# Designing a minibinder against F-type ATPase subunit delta

The target is F-type ATPase subunit delta from the Microgenomates group.

Target sequence: MDILSTILTNTYTIQDLRRRVRLLKSHLENIYFGHHREELSPEDSSWISSLSDSFVSEFNKDNIHALFNSLEDQIKKLNPLVIYLAFEPGQEQIEQIGFWVKKNLTQPKVFEIKIDPALLGGAALVNGGVYKDYSLRSKIGEQGETILAEFKKYIR

Starting binder sequence: DIDRLIYAIQQLNTRIVIAALELFDAYENGGGGSEETEEELEKELEELFEEQFELMMELYEAAN

Predicted structure:
Amino acid sequence: MDILSTILTNTYTIQDLRRRVRLLKSHLENIYFGHHREELSPEDSSWISSLSDSFVSEFNKDNIHALFNSLEDQIKKLNPLVIYLAFEPGQEQIEQIGFWVKKNLTQPKVFEIKIDPALLGGAALVNGGVYKDYSLRSKIGEQGETILAEFKKYIR
Amino acid sequence: DIDRLIYAIQQLNTRIVIAALELFDAYENGGGGSEETEEELEKELEELFEEQFELMMELYEAAN
Repeated sequence: MDILSTILTNTYTIQDLRRRVRLLKSHLENIYFGHHREELSPEDSSWISSLSDSFVSEFNKDNIHALFNSLEDQIKKLNPLVIYLAFEPGQEQIEQIGFWVKKNLTQPKVFEIKIDPALLGGAALVNGGVYKDYSLRSKIGEQGETILAEFKKYIR
Repeated sequence: DIDRLIYAIQQLNTRIVIAALELFDAYENGGGGSEETEEELEKELEELFEEQFELMMELYEAAN
């Protein structure tokens, strides 16, 4: 069983991926060694509870550190799609974007959300050093007179 | 009414992000789509921007 691929099934952002990997490690260390773990958010607790017994059985006292070291190395090699948004997306929006990405793109496997209110709306995208601005800011700048004319139809 | 407008703006922004991703994929990788498909996506994106702007103006009026 590929551990990274299993975690990625319902994990869409690189920050969630890193958090969930650390969370899983802490959870298993509590089970195997009695280490104290931090209080979980409802969302993180739900994710931990969703893991199958067969997935959890891949880990044991003897292999846990080797497996997480390998997993962390794999994560360092990921190249996230960077998505700039004007305002924080809700979890529903992240999932809709994530489902589309996983279905339609061969890479990247995860994305990173960054907030830039100057975009006003829409998105700016960065992948592999290529930047494209698909935001409301970009369209206003490119179509100034046309957008102002349309705007004036709705403002008196 | 404000809650409805906020939700509508959020949902519209998701549609815009997905349309932007489709265009970006076509630009980066040849997307497998025709130039007709890219033109349709660009038109859709412009229509979505106009709708988003209208909703933002409506939200401003509702809040003031």

All structures and binding effects described here are predicted by computation rather than measured in a laboratory.

## Candidate 1

In simulations of the complex, the binder with Asn13 to Gln and Leu21 to Ile binds more favorably than the starting design. Both sit in the binder's first helix. Like Asn, Gln13 rests on target Phe87 and hydrogen-bonds to the backbone of target Gly122. Ile21 keeps target Leu125 but trades Trp100 for Leu81 and Val101, suggesting that its branched shape suits this hydrophobic patch. Both mutations carry forward.

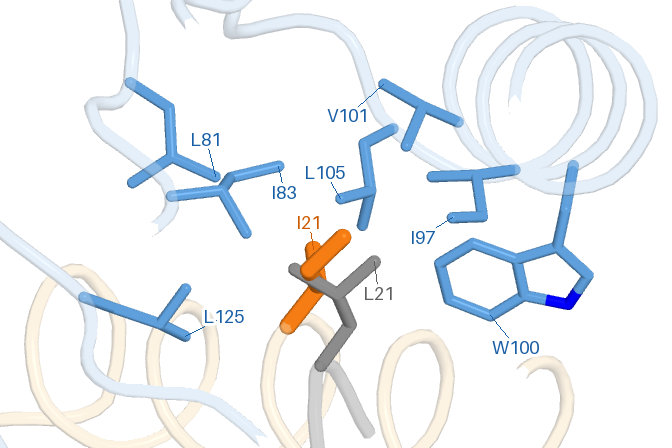
Leu21 to Ile near target Leu81, Trp100, Val101 and Leu125, with the old side chain gray, the new one orange and target residues blue. Dashes in these pictures mark polar contacts in a single prediction; the text goes by what most predictions agree on, which may be fewer bonds.

## Candidate 2

The variant with Ile18 to Arg, Phe24 to Gln and Met56 to Glu is expected to lose much affinity. Phe24 lies against target Leu81, Leu125, Val126, Asn127, Val130, Lys132 and Tyr134, whereas Gln retains only Leu125. Losing that broad aromatic surface is a likely cause, though Arg18 also gives up target Ile97 and Glu56 leaves target Phe151.

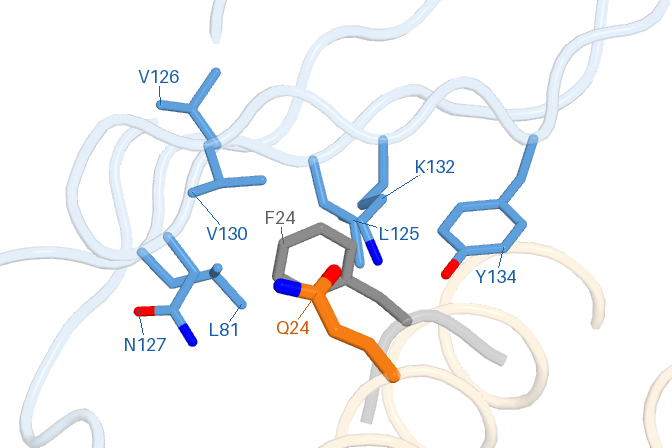
Phe24 to Gln among target Leu81, Leu125, Val130 and Tyr134.

## Candidate 3

Combining Ile18 to Leu with Leu59 to Tyr is predicted to disfavor binding. Leu18 meets the same target residues as Ile, namely Ile97 and Trp100. In the binder's second helix, Tyr59 loses the contact Leu had with target Tyr154. Either could matter, so the mutations from candidate 1 remain the only ones kept.

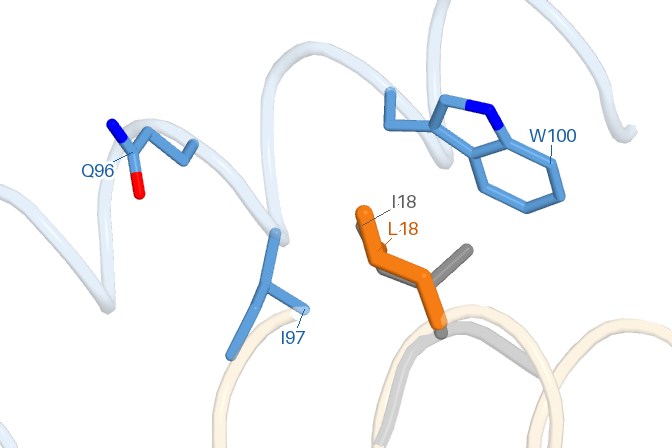
Ile18 to Leu beside target Gln96, Ile97 and Trp100.

## Candidate 4

According to the prediction, Ala20 to Val, Glu22 to Ile and Met56 to Gly make the binder much worse at holding the target. Val20 touches target Leu125 as well as Tyr134, while binder Ile21 loses Leu125, so the extra bulk may crowd the site. Ile22 stays on target Trp100. Gly56 loses target Phe151, and glycine also tends to destabilize helices.

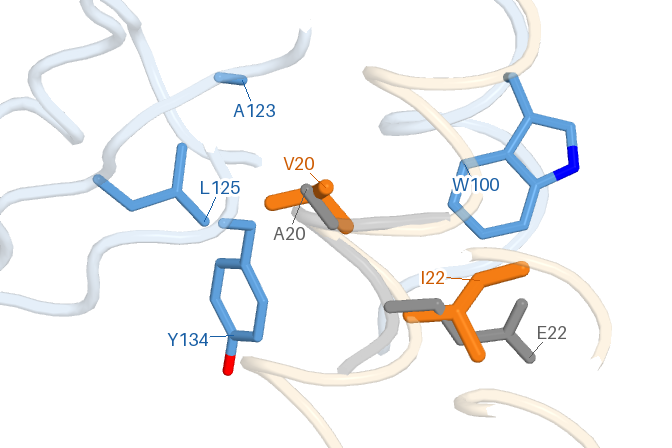
Ala20 to Val and Glu22 to Ile near target Trp100, Leu125 and Tyr134.

## Candidate 5

With Tyr7 to Arg, Met56 to Ile and Ala63 to Gly, the modelled complex forms less favorably than with the best design so far. Positions 7 and 63 are marginal to the interface before and after. Ile56 only grazes target Leu120 and Ile147, where the longer, flexible Met reached Phe151. Lost reach and poorer helix formers could both contribute.

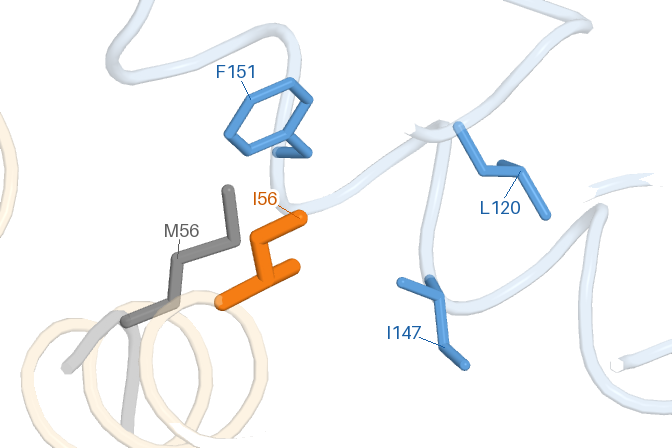
Met56 to Ile near target Leu120, Ile147 and Phe151.

## Candidate 6

The variant carrying Val17 to His, Leu23 to Gln and Glu28 to Asp is predicted to lose affinity sharply. His17 adds target Leu85 and Gly122 to Val's contact with Ile97, but a larger polar ring may fit poorly in these nonpolar surroundings. Gln23 stays on target Tyr134, and Asp28 exchanges target Val130 for a hydrogen bond to Asn127. New contacts need not mean a better design.

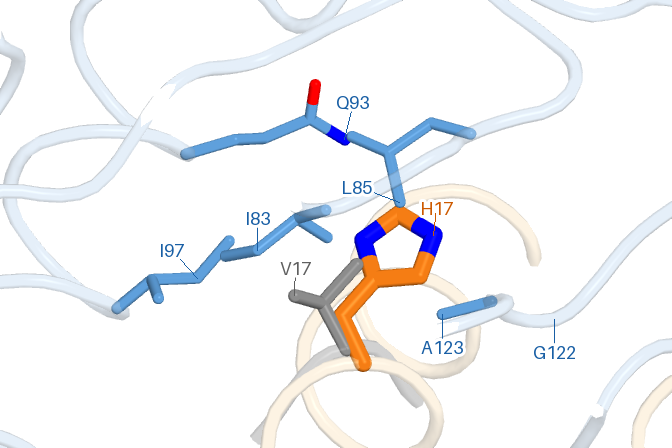
Val17 to His among target Ile83, Leu85, Ile97 and Gly122.

## Candidate 7

Within the binding region, Glu22 to Leu and Leu23 to Ser together disfavor binding in the model. The positions keep their target partners, Trp100 and Tyr134 respectively, and binder Glu38 and Glu42 even gain salt bridges to target Lys132. Binder Tyr27 loses target Val130, but the contacts offer no clear explanation.

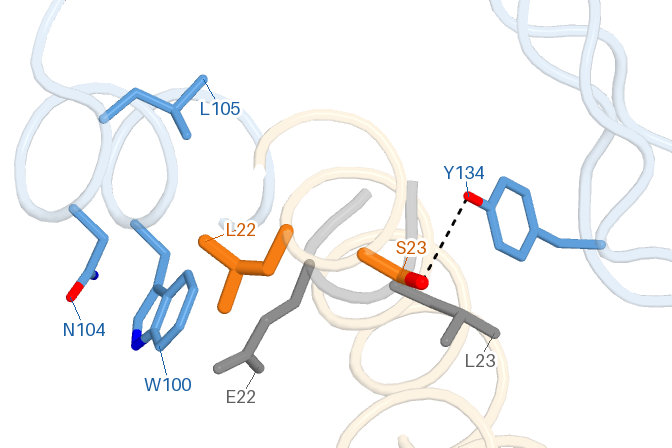
Glu22 to Leu and Leu23 to Ser near target Trp100 and Tyr134.

## Candidate 8

The prediction is that Leu23 to Ala, Leu59 to Tyr and Tyr60 to Phe leave the binder about as good at holding the target. Even small Ala23 touches target Tyr134. Tyr59 again loses target Tyr154, but Phe60 now leans on it, perhaps compensating. None of these mutations is kept.

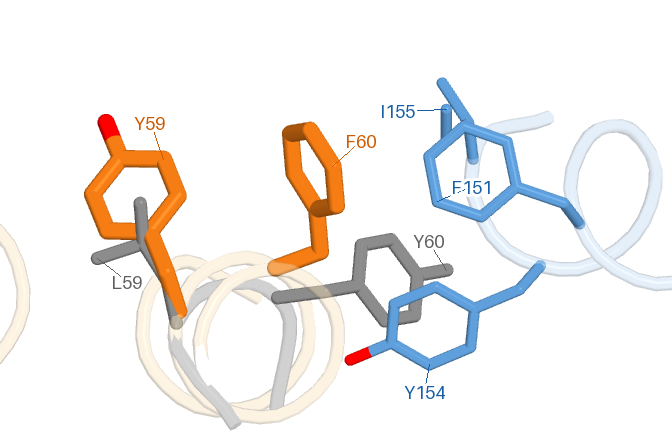
Tyr60 to Phe and Leu59 to Tyr near target Phe151, Tyr154 and Ile155, with the old binder laid onto the new pose.

## Candidate 9

In simulations, the variant with Val17 to Asn, Phe24 to Leu and Leu59 to Met binds far less favorably than the best design so far. Leu24, like Gln earlier, retains only target Leu125, so hydrophobicity alone seems unable to replace the ring. Asn17 sets a polar amide against target Ile97, another plausible cost. Met59 extends from target Tyr154 to Glu150 and Phe151 without rescuing the design.

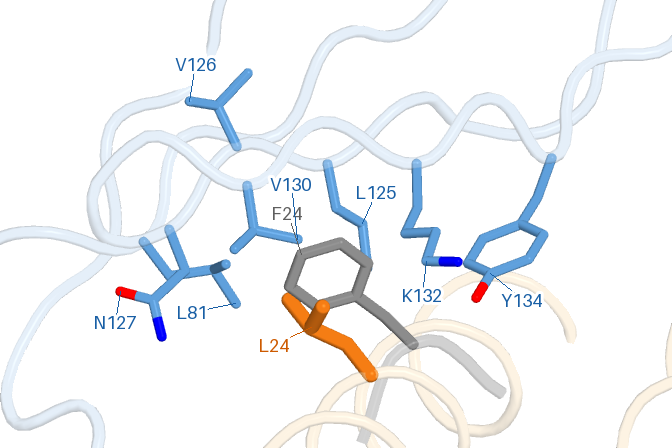
Phe24 to Leu among target Leu81, Leu125, Val130 and Tyr134.

## Candidate 10

The variant with Gln11 to Leu, Ile18 to Gln and Leu23 to Met is expected to keep roughly the affinity of the best design so far. Position 11 only brushes the target either way. Gln18 loses target Ile97 but stays on Trp100, and Met23 stays on target Tyr134. Position 18 apparently need not be hydrophobic. These mutations are set aside.

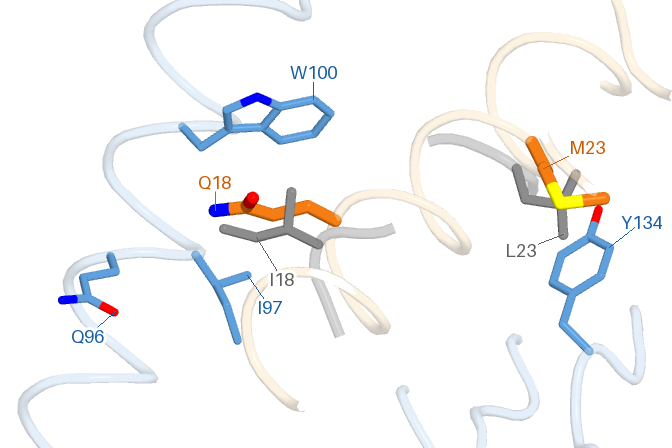
Ile18 to Gln and Leu23 to Met near target Ile97, Trp100 and Tyr134.

## Candidate 11

Together, Gln13 to Asn, Leu23 to Ile and Phe53 to Tyr have a roughly neutral predicted influence on binding. Asn13 preserves the contact with target Phe87 and the backbone bond to Gly122. Ile23 keeps target Tyr134, and Tyr53 shifts from target Ile147 to Ile140. The tolerated reversion hints that Ile21 mattered more in candidate 1, without isolating it. Nothing carries forward.

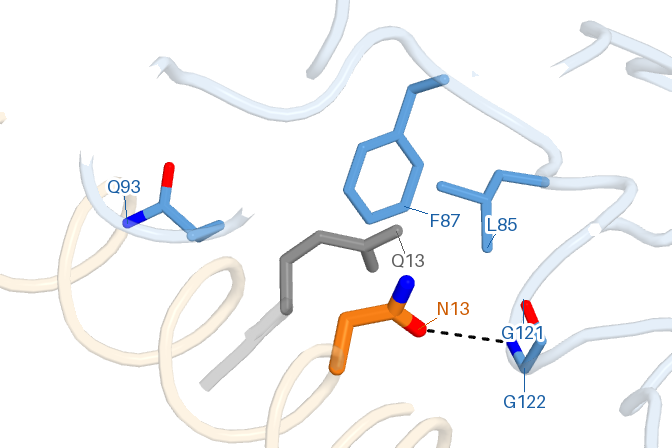
Gln13 to Asn near target Phe87, Gly121 and Gly122.

## Candidate 12

According to the prediction, Glu46 to Asp, Gln52 to Leu and Met56 to Gln make the binder better at holding the target. All lie in the second helix. Asp46 preserves the salt bridge to target Lys139, and position 52 has no stable contact before or after. Gln56 moves from target Phe151 to Ile155, while binder Phe53 takes up Phe151 and binder Met57 reaches target Tyr154. The helix may be seated better, though no single mutation can be credited. This becomes the best design so far.

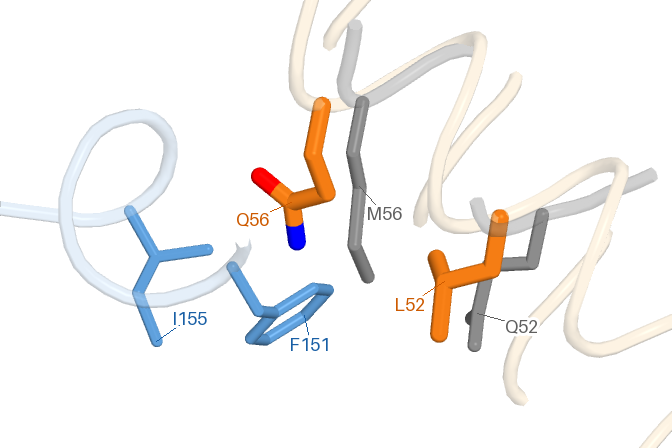
Met56 to Gln and Gln52 to Leu, with target Phe151 and Ile155.

## Candidate 13

In the simulated complex, the variant with Asp25 to His and Glu50 to Asp binds about as favorably as the best design so far. His25 touches target Leu105 just as Asp did, so the negative charge seems dispensable. Position 50 stays clear of the target. The pair is not adopted.

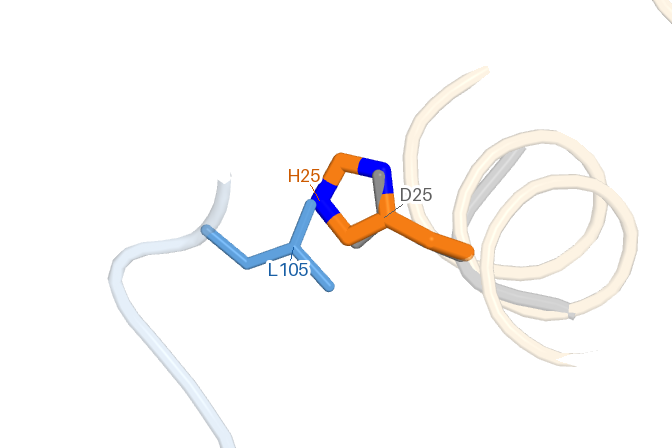
Asp25 to His beside target Leu105.

## Candidate 14

The variant with Thr14 to His, Ile16 to Ala and Asp25 to Leu is predicted to lose affinity. His14 touches target Gln93 but lacks Thr's hydrogen bond to it and its contact with Gln96. Position 16 skims target Gly122 either way, and Leu25 moves from target Leu105 to Val101 and Asn104. The binder's pose shifts and its Val17 leaves target Ile97, so the cost may be spread across the interface.

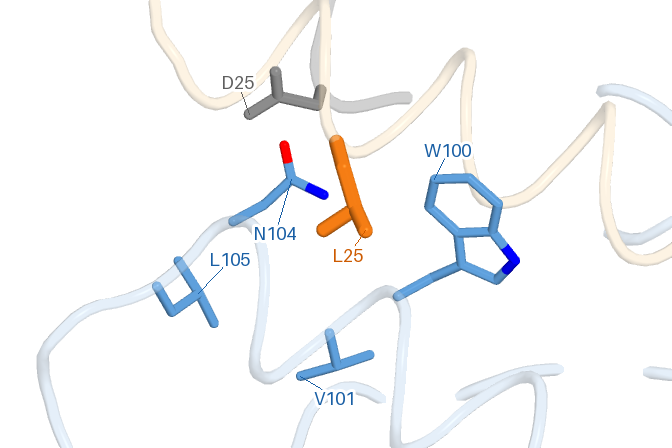
Asp25 to Leu near target Val101, Asn104 and Leu105.

## Candidate 15

Within the binding region, Asp25 to His, Glu28 to Leu and Phe49 to Leu are predicted to favor binding. His25 stays on target Leu105, and Leu28 gives target Val130 a hydrophobic partner where Glu hardly reached. Leu49 keeps target Ser135, Leu136 and Lys139 but vacates Gly122. Binder Gln13 regains its backbone bond to that glycine, and binder Leu52 reaches target Gly121, suggesting that the smaller side chain makes room. Since His25 appeared in a neutral candidate, the other mutations are the likelier contributors. All three carry forward.

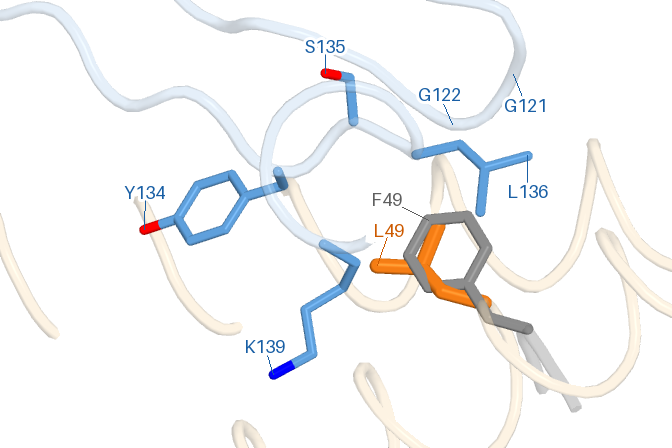
Phe49 to Leu near target Gly122, Ser135, Leu136 and Lys139.

## Candidate 16

By prediction, Leu23 to Tyr, His25 to Ile and Leu49 to Phe make the binder worse at holding the target. Tyr23 nearly loses target Tyr134, while Ile25 keeps target Leu105. Phe49 spreads onto target Gly121 and Gly122, and binder Leu52 and Gln13 lose their contacts there. This reversal supports the idea of crowding at position 49, although the other mutations may contribute.

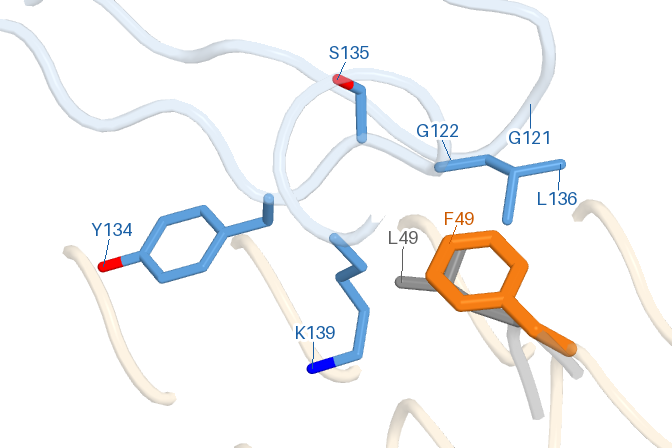
Leu49 to Phe near target Gly121, Gly122, Leu136 and Lys139.

## Candidate 17

In simulations, the variant with Glu22 to Asn and Leu23 to Ile binds about as favorably as the best design so far. Contacts with target Trp100 and Tyr134 persist. Polar Asn22 is tolerated, whereas Ile and Leu appeared there in poorer candidates, tentatively suggesting a preference for polarity. Neither mutation is kept.

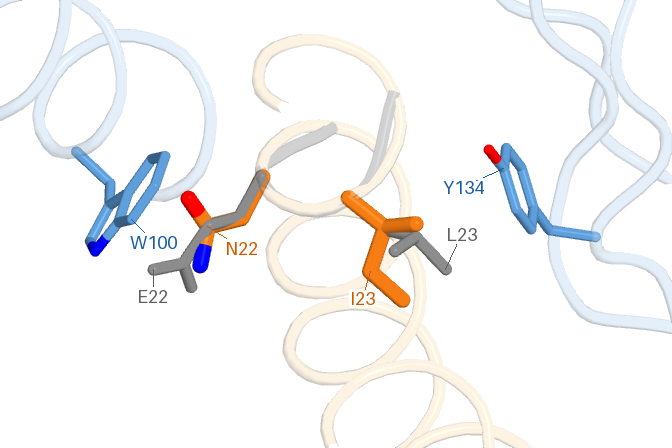
Glu22 to Asn and Leu23 to Ile beside target Trp100 and Tyr134.

## Candidate 18

The variant with Gln13 to Met and Tyr27 to Asp is expected to lose affinity. Met13 touches target Phe87 and Pro89 but has no amide to bond with the backbone of Gly122. Asp27 forms a salt bridge to target Lys132, giving up Tyr's packing against that residue and Val130. The new charge pair apparently cannot offset these losses.

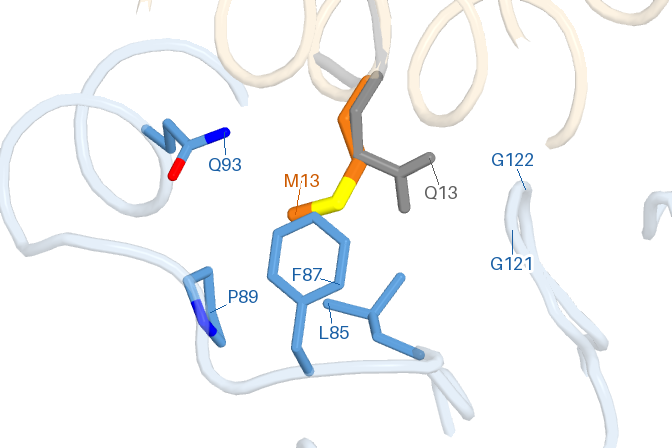
Gln13 to Met near target Phe87, Pro89 and Gly122.

## Candidate 19

Gln10 to Arg with Phe53 to Tyr has about a neutral influence on modelled binding. Arg10 rests on target Gln93, which Gln only grazed, and hydrogen-bonds to the backbone of target Glu88. Tyr53 meets target Ile140 just as Phe did. The added contacts bring no evident benefit, and the mutations are dropped.

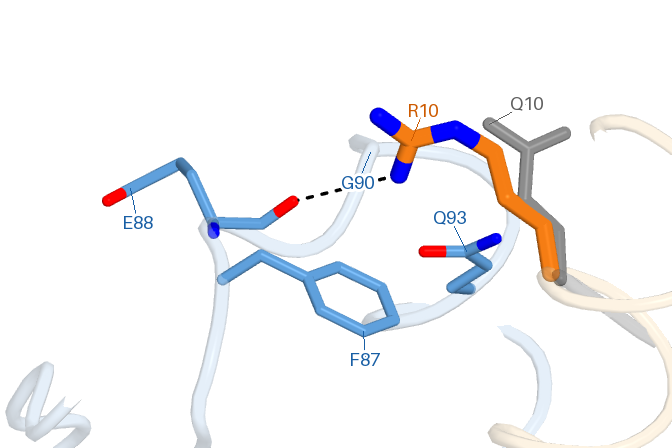
Gln10 to Arg near target Phe87, Glu88 and Gln93.

## What the target wants from a binder

The best design overall is candidate 15, which includes the mutations from candidates 1 and 12. Its modelled interface is confident, and it is predicted to bind far better than the starting design.

Final binder sequence: DIDRLIYAIQQLQTRIVIAAIELFHAYLNGGGGSEETEEELEKELDELLEELFELQMELYEAAN

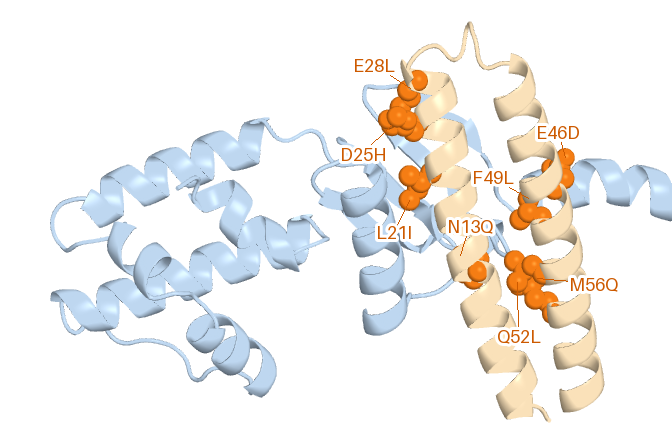
The whole final complex, with the target pale blue, the binder pale orange and side chains that differ from the start as orange spheres.

Because mutations came in groups, each positional preference is an inference. On the binder's first helix, the predictions favor a hydrophobic core: Phe24 across the target surface around Leu125, Val130 and Tyr134, Ile21 against target Leu81 and Val101, compact Val17 on target Ile97, and small Ala20 on target Tyr134. Tyr27 and Leu28 extend the cover over target Val130. Position 13 suits an amide, Gln or Asn, able to reach the backbone of target Gly122. Position 23 accepts Ala, Leu, Ile or Met, while 22 and 25 fare best with polar residues.

On the second helix, the predictions favor an acidic residue at 46 for target Lys139, Leu at 49 and 52 around target Leu136, and Phe or Tyr at 53 on target Ile140. Gln suits 56, where in the final model it hydrogen-bonds to the backbone of target Leu120.

They weigh against removing the ring at 24, putting polar residues at 17, adding bulk at 20 or 49, introducing glycine into a helix, and giving up packing for a salt bridge to target Lys132.